Design review of a minibinder against a chagasin domain protein

The binder covers a patch of the target where a short, threonine-bearing helical turn lies alongside a loop carrying arginine, proline, tryptophan and glutamate. The target is a proteinase inhibitor I42 chagasin domain-containing protein from Pseudonocardiaceae, and the sequence used may be a single domain of it. The binder is a minibinder of 70 residues. All structures and outcomes here are computed, and none has been checked by experiment.

Target sequence: MFVQLAQSDAGAATELRVGDTVELRLPETPTTGYRWRWRLPEGVRLVADEHIAPFSAEEDHPQGGREASGAGPPGMGGVRRLALEITGAGRHLLEADLARPWEGEPRRSLSFVLTTVRDYAK

Starting binder sequence: HMTLPELLSNFLDNGGVGNPVATKLLMEKILSLAKTEKQKRKIREIFEKDFDYGFVIMAKFYEEIKSVLQ

Co-folded model of the target and the binder:
């Protein structure tokens, strides 16, 4: 089953089954130096971890002159996409810190509780 | 005077990305941290590569500059 998580799901438990796919989308503007840093728990497998720019030359402007960057204009936000396959039952904690690597404190921290059950068909 | 972390935070907090004057000033300040001409040449190359289109992943830029200055 495919499950989408957003910032609003932070701090709450999400019920999952082994074999589910989870997708988390969070706002991210890498030109500010802030990036999401993940702490992946046991019971998940990384499928995708990517930054999606708000203005892709391939989708919005196929003849646009800024094809090589993949990022929008300076200061424009984007989306960080994390996709996980759920591989193990249990209660797992997915942590995300929005930080600059040269600064000591994250600007923001989020936690997602993943409550995974094994689905037995008998 | 200022460390690499302080220079980067000040540059970014003052809206430096996309500003050629601010970018040139950042480069001059980072060059002043370099001890050798080889380090200065590498820093200029990183600026040309990473700021060529006015879009930069600052976390990657930081790691590249830090590596040169060590």
């Amino acid at each position: 089953m495919f499950v989408q998580l957003a910032q609003s799901d932070a701090g709450a438990a999400t019920e999952l089954r082994v074999g589910d796919t989870v997708e988390l989308r969070l706002p991210e503007t890498p030109t500010t130096g802030y990036r999401w840093r993940w702490r992946l728990p046991e019971g998940v497998r990384l499928v995708a971890d990517e930054h999606i720019a708000p203005f892709s030359a391939e989708e919005d402007h196929p003849q646009g002159g800024r094809e090589a960057s993949g990022a929008g204009p300076p200061g424009m936000g984007g989306v960080r996409r994390l996709a996980l396959e759920i591989t193990g039952a249990g209660r797992h904690l997915l942590e995300a810190d929005l930080a600059r690597p040269w600064e000591g404190e994250p600007r923001r921290s989020l936690s997602f509780v993943l409550t995974t059950v094994r689905d037995y068909a008998k | 005077h200022m460390t690499l972390p302080e220079l980067l935070s000040n540059f970014l907090d003052n809206g430096g990305v996309g500003n050629p004057v601010a970018t040139k000033l950042l480069m001059e300040k980072i060059l002043s941290l370099a001890k050798t001409e080889k380090q200065k040449r590498k820093i200029r190359e990183i600026f040309e590569k990473d700021f060529d289109y006015g879009f930069v992943i600052m976390a990657k830029f930081y790691e590249e500059i830090k590596s040169v200055l060590q």

In the starting model, the binder's first helix gathers Pro5, Leu8, Ser9 and Leu12 around target Trp102, while its Asp13 forms a salt bridge with target Arg100. From the fourth helix, Met58 lies against target Thr31, Gly33 and Trp102, and Ala59 and Tyr62 meet target Pro101. Phe55, in the binder loop before that helix, reaches target Ala71. Each mutant is made from the running best and compared with it, and all substitutions are in the binder.

1. D52K reverses the charge of Asp52, a third-helix residue with no lasting contact with the target. Predicted binding is improved, and the mutant becomes the running best. Lys52 makes no lasting contact either, but the neighboring binder loop engages more fully: Phe55 meets target Pro30, Val56 forms a backbone hydrogen bond with target Thr31, and Ile57 rests against target Arg35. The Asp13 salt bridge is lost. The benefit seems indirect, perhaps arising from how the loop settles.

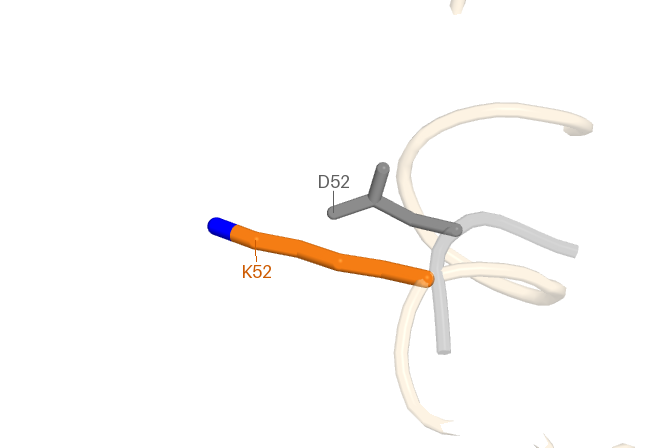
D52K, with the old side chain in gray and the new one in orange; target residues, blue in the close-ups, are too distant to be drawn here. Throughout, dashed lines are the polar contacts of just the one model drawn; the description keeps to bonds found in a majority of the models.

2. D13P puts proline into the first helix in place of Asp13, which now has no steady partner on the target. The calculation strongly disfavors it and cannot place the binder reliably. Proline lacks the amide hydrogen that a helix needs, so it probably distorts the segment that presents Leu12 and its neighbors to the target.

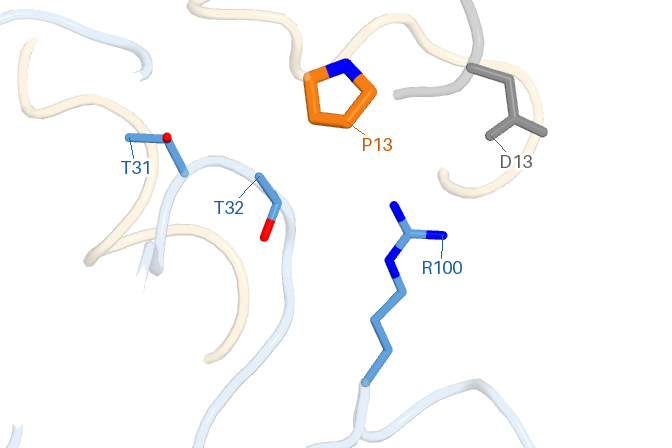
D13P, laid onto the earlier design's pose, with target Thr31, Thr32 and Arg100.

3. M58F replaces Met58, which in the running best touches target Thr31 and shares a backbone hydrogen bond with target Pro30. The substitution is computed to be unfavorable, and methionine stays. Phe58 contacts target Thr31 and Trp102, and the Asp13 salt bridge returns, but the backbone bonds from binder positions 58 and 56 both disappear, as does the contact of Ile57 with target Arg35. A rigid ring may hold this stretch of backbone away from the target.

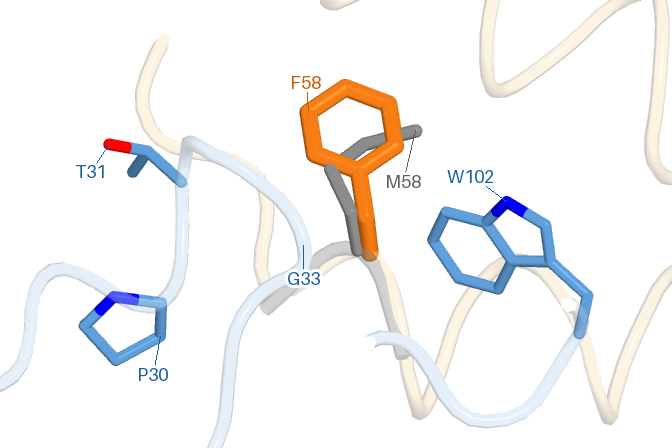
M58F beside target Pro30, Thr31, Gly33 and Trp102.

4. Y62F removes the hydroxyl from Tyr62, which lies against target Pro101 and Trp102. Predicted binding is sharply reduced, and no dependable model of the complex emerges. The hydroxyl appears to matter, although the contacts of Tyr62 include no hydrogen bond to the target that would explain why.

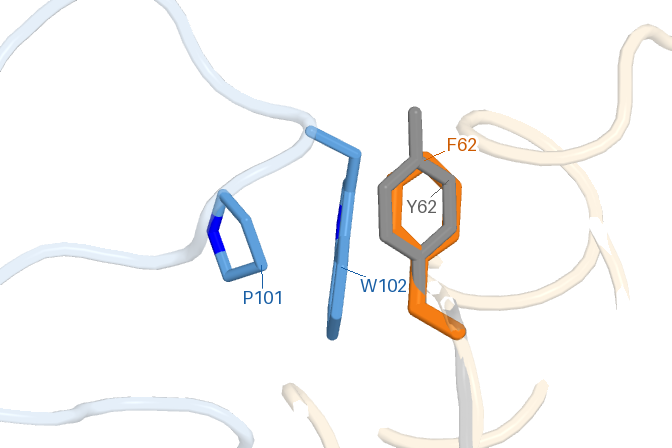
Y62F, superimposed on the earlier pose, with target Pro101 and Trp102.

5. V56H changes the loop residue whose backbone bonds to target Thr31. Predicted binding is essentially unchanged, so the running best keeps valine. His56 only grazes target Pro30, Thr31 and Ala71. Binder Phe55 leaves target Pro30 and Thr31 for Gly72 and Pro73, binder Val17 loses target Thr31, and the Asp13 salt bridge forms again. The gains may roughly offset the losses.

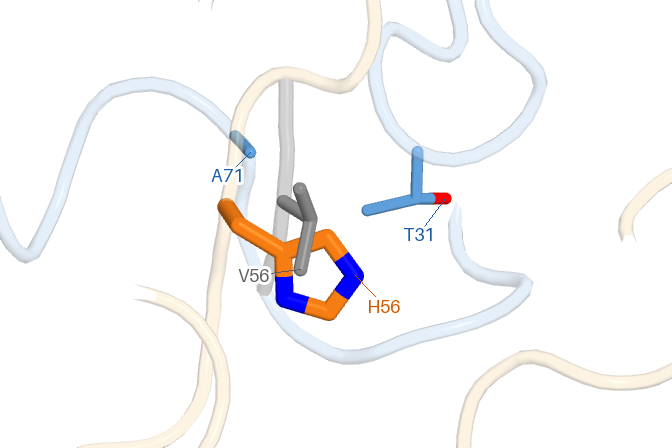
V56H with target Thr31 and Ala71.

6. V17F and A59H enlarge two residues at once: Val17, in a loop touching target Thr31, and Ala59, against target Pro101. The pair is computed to be highly unfavorable. Phe17 still touches target Thr31, and His59 keeps target Pro101 while adding a hydrogen bond to target Arg35. However, the binder shifts, parting Leu12 from target Thr32 and Phe55 from target Pro30, and breaking the Val56 backbone bond. Extra bulk probably displaces it, though neither substitution can be blamed alone.

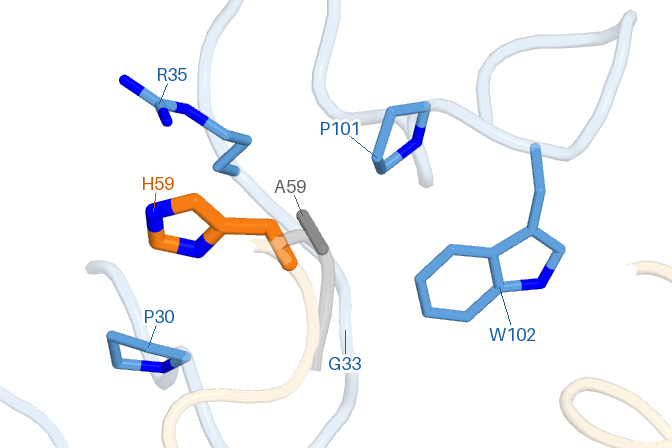
A59H among target Pro30, Gly33, Arg35, Pro101 and Trp102.

7. P5L and L12M alter the first helix, where Pro5 touches target Trp102 and Leu12 touches target Thr32 and Trp102. This mutant is heavily disfavored by the calculation, which finds no trustworthy placement for it. The longer side chains may fit poorly around the tryptophan, but their separate effects are unknown.

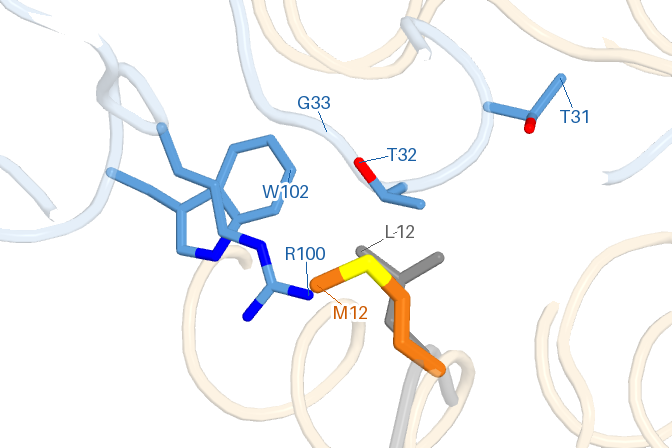
L12M, laid onto the earlier pose, with target Thr31, Thr32, Gly33, Arg100 and Trp102.

8. F55I exchanges the ring of Phe55, in contact with target Pro30, Thr31, His51 and Ala71, for a branched aliphatic side chain. Predicted binding is reduced, and the substitution is dropped. Ile55 holds no steady contact with the target. Hydrophobicity alone seems insufficient here, probably because isoleucine lacks the reach and flat face of a ring.

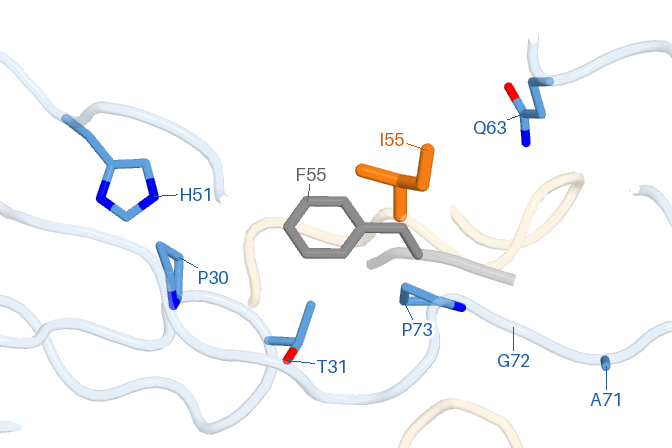
F55I with nearby target residues, including Pro30, Thr31, His51 and Ala71.

9. F55Y adds a hydroxyl to the same ring, which lies against target Pro30, Thr31, His51 and Ala71. The calculation favors this mutant, and it becomes the running best. Tyr55 keeps target Pro30, Thr31 and His51, exchanges Ala71 for the target's Ala53 and Pro54, and forms a hydrogen bond to His51. Tyrosine likely suits the site because it preserves aromatic packing while giving the histidine a polar partner.

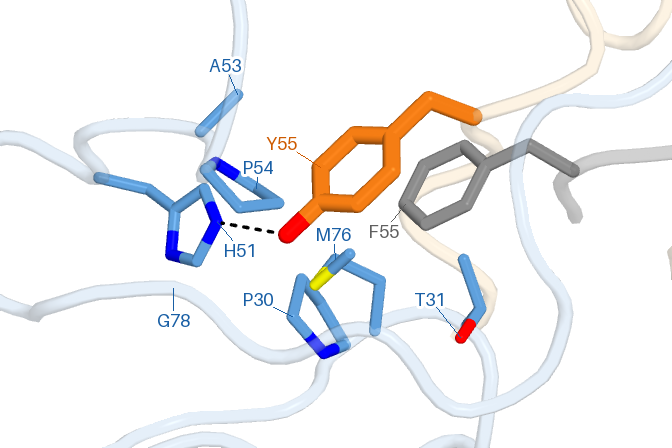
F55Y with surrounding target residues, including Pro30, Thr31, His51, Ala53 and Pro54.

10. S9K and L12V replace Ser9, which hydrogen-bonds to target Trp102 and Glu103, and Leu12, now touching target Thr32, Arg100 and Trp102. Together they are computed to be favorable, and both pass into the running best. Val12 retains only target Thr32, while Lys9 gives up the hydrogen bonds and puts its positive charge near target Arg100. These contacts do not explain the gain, and neither substitution can be credited separately.

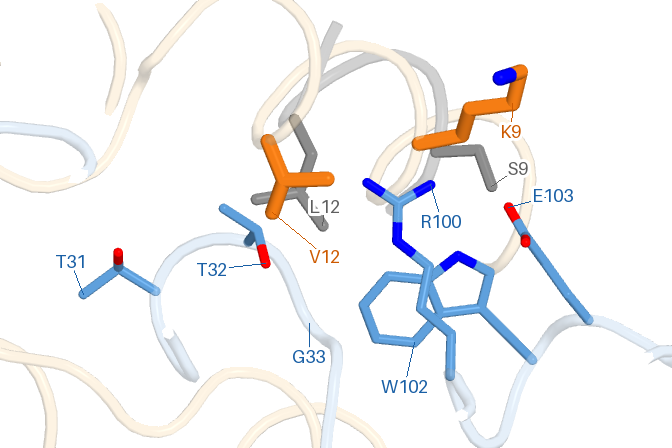
S9K and L12V with target residues including Thr32, Arg100, Trp102 and Glu103.

11. M58H and E63M both fall in the fourth helix. Met58 has its backbone bond to target Pro30 and its contact with target Thr31, whereas Glu63 just brushes target Pro101. Predicted binding is greatly reduced, leaving the binder's position uncertain. A poorly tolerated ring at position 58 would agree with M58F, but E63M may also contribute.

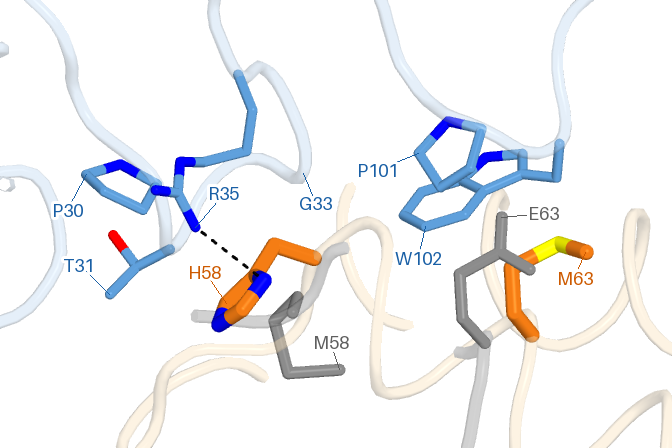
M58H and E63M with target residues including Pro30, Thr31, Pro101 and Trp102.

12. I57N and E63D put a polar amide in place of Ile57, which rests on target Pro30 and Arg35, and shorten Glu63 at the fringe of target Pro101. The combination is disfavored by the calculation. Asn57 keeps target Pro30 but loses Arg35, Asp63 remains marginal, and binder Met58 picks up target Trp102. Lost nonpolar packing against the arginine is a plausible cause, although the two substitutions are not tested apart.

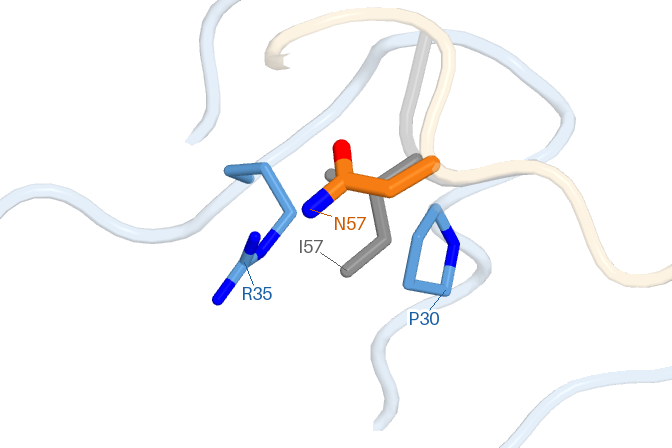
I57N next to target Pro30 and Arg35.

13. Y55N puts a small amide in place of Tyr55, which spans target Pro30, Thr31, His51, Ala53 and Pro54 and hydrogen-bonds to the histidine. The change is computed to be very unfavorable. Asn55 merely skims target Thr31, and a new contact between binder Met58 and target Trp102 does not compensate. Taken with F55I, this suggests that the site needs a ring to cover the surface and carry a polar group far enough out.

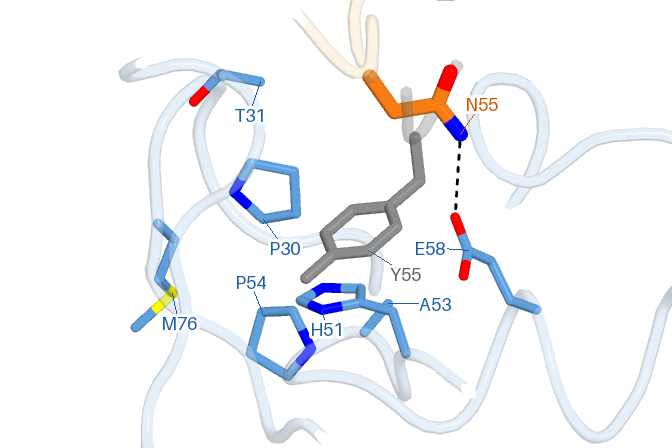
Y55N with target residues including Pro30, Thr31, His51, Ala53 and Pro54.

14. M58Y substitutes tyrosine for Met58, with its backbone bond to target Pro30 and its packing against target Thr31. The calculation disfavors it by a wide margin. Tyr58 touches target Thr31 and Trp102, but the binder moves, losing the backbone bonds at its positions 56 and 58 and the contact of Val17 with target Thr31. As with phenylalanine, the ring seems to reach the tryptophan at the expense of close backbone pairing.

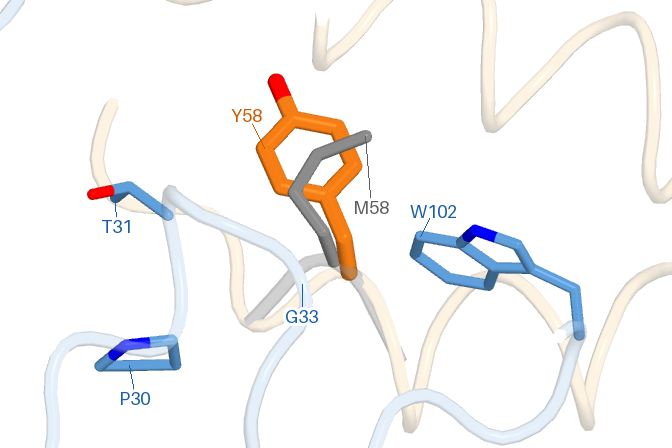
M58Y beside target Pro30, Thr31, Gly33 and Trp102.

15. K9L and Y62F remove the charge of Lys9, near target Arg100, and the hydroxyl of Tyr62, against target Pro101 and Trp102. Predicted binding is severely reduced, with no reliable arrangement of the two chains. Y62F had the same effect alone and may account for this result, which therefore says little about leucine at position 9.

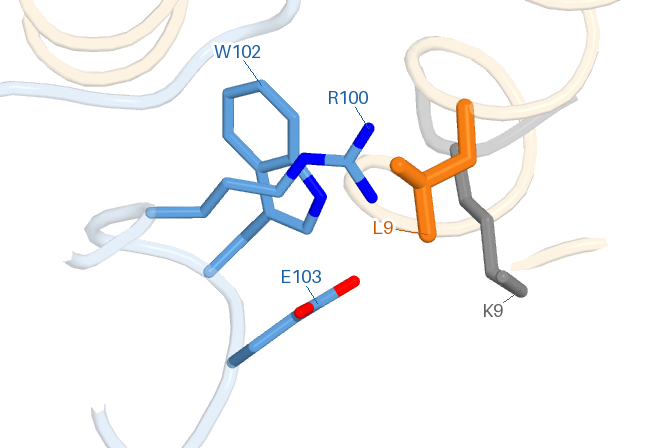
K9L, superimposed on the earlier pose, with target Arg100, Trp102 and Glu103.

16. V56H is now made in a binder carrying Tyr55, Lys9 and Val12, with Val56 still bonded through its backbone to target Thr31. Here it is strongly disfavored by the calculation. His56 again makes only glancing contact with target Pro30, Thr31 and Ala71, and binder Met58 gains target Trp102. Tyr55 loses its hydrogen bond to target His51 and its contacts with target Thr31 and Ala53. The substitution was neutral beside Phe55, so disturbing the loop may cost more when there is a well-seated tyrosine to dislodge.

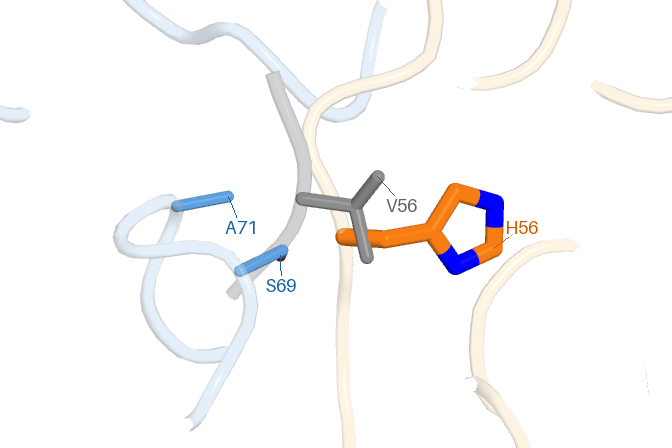
V56H with target Ser69 and Ala71.

The best design overall is mutant 10, which carries S9K, L12V, D52K and F55Y. Its predicted binding is greatly improved over the start, and its interface is modelled with confidence.

Final binder sequence: HMTLPELLKNFVDNGGVGNPVATKLLMEKILSLAKTEKQKRKIREIFEKDFKYGYVIMAKFYEEIKSVLQ

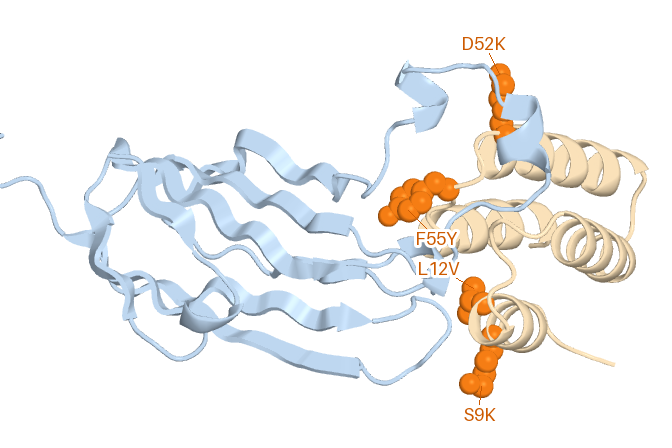
The final complex, with the target in pale blue, the binder in pale orange and the side chains that differ from the start as orange spheres.

The predictions favor a binder whose residues 55 to 58 fit closely against target Pro30 and Thr31. Position 55 does best with an aromatic ring, especially a tyrosine that can hydrogen-bond to target His51. Valine at 56 and flexible methionine at 58 support the backbone hydrogen bonds, and isoleucine at 57 supplies nonpolar contact with target Pro30 and Arg35. Lysine is preferred to aspartate at binder position 52, even though it lies outside the interface.

Around target Pro101 and Trp102, the favored design has tyrosine at 62 with its hydroxyl intact, a small alanine at 59, and nonpolar Pro5 and Leu8. Binder Val12 and Val17 meet target Thr32 and Thr31, and Asp13 pairs with target Arg100, with Lys9 and Val12 supported only as a pair. The calculations argue against proline at 13, rings at 58, nonaromatic residues at 55 and histidine at 56 beside Tyr55. Less directly, they also argue against added bulk at 17 and 59, longer side chains at 5 and 12, and a small polar residue at 57. A new side-chain contact is generally a poor trade in these models if it unseats the binder's loop from target Pro30 and Thr31.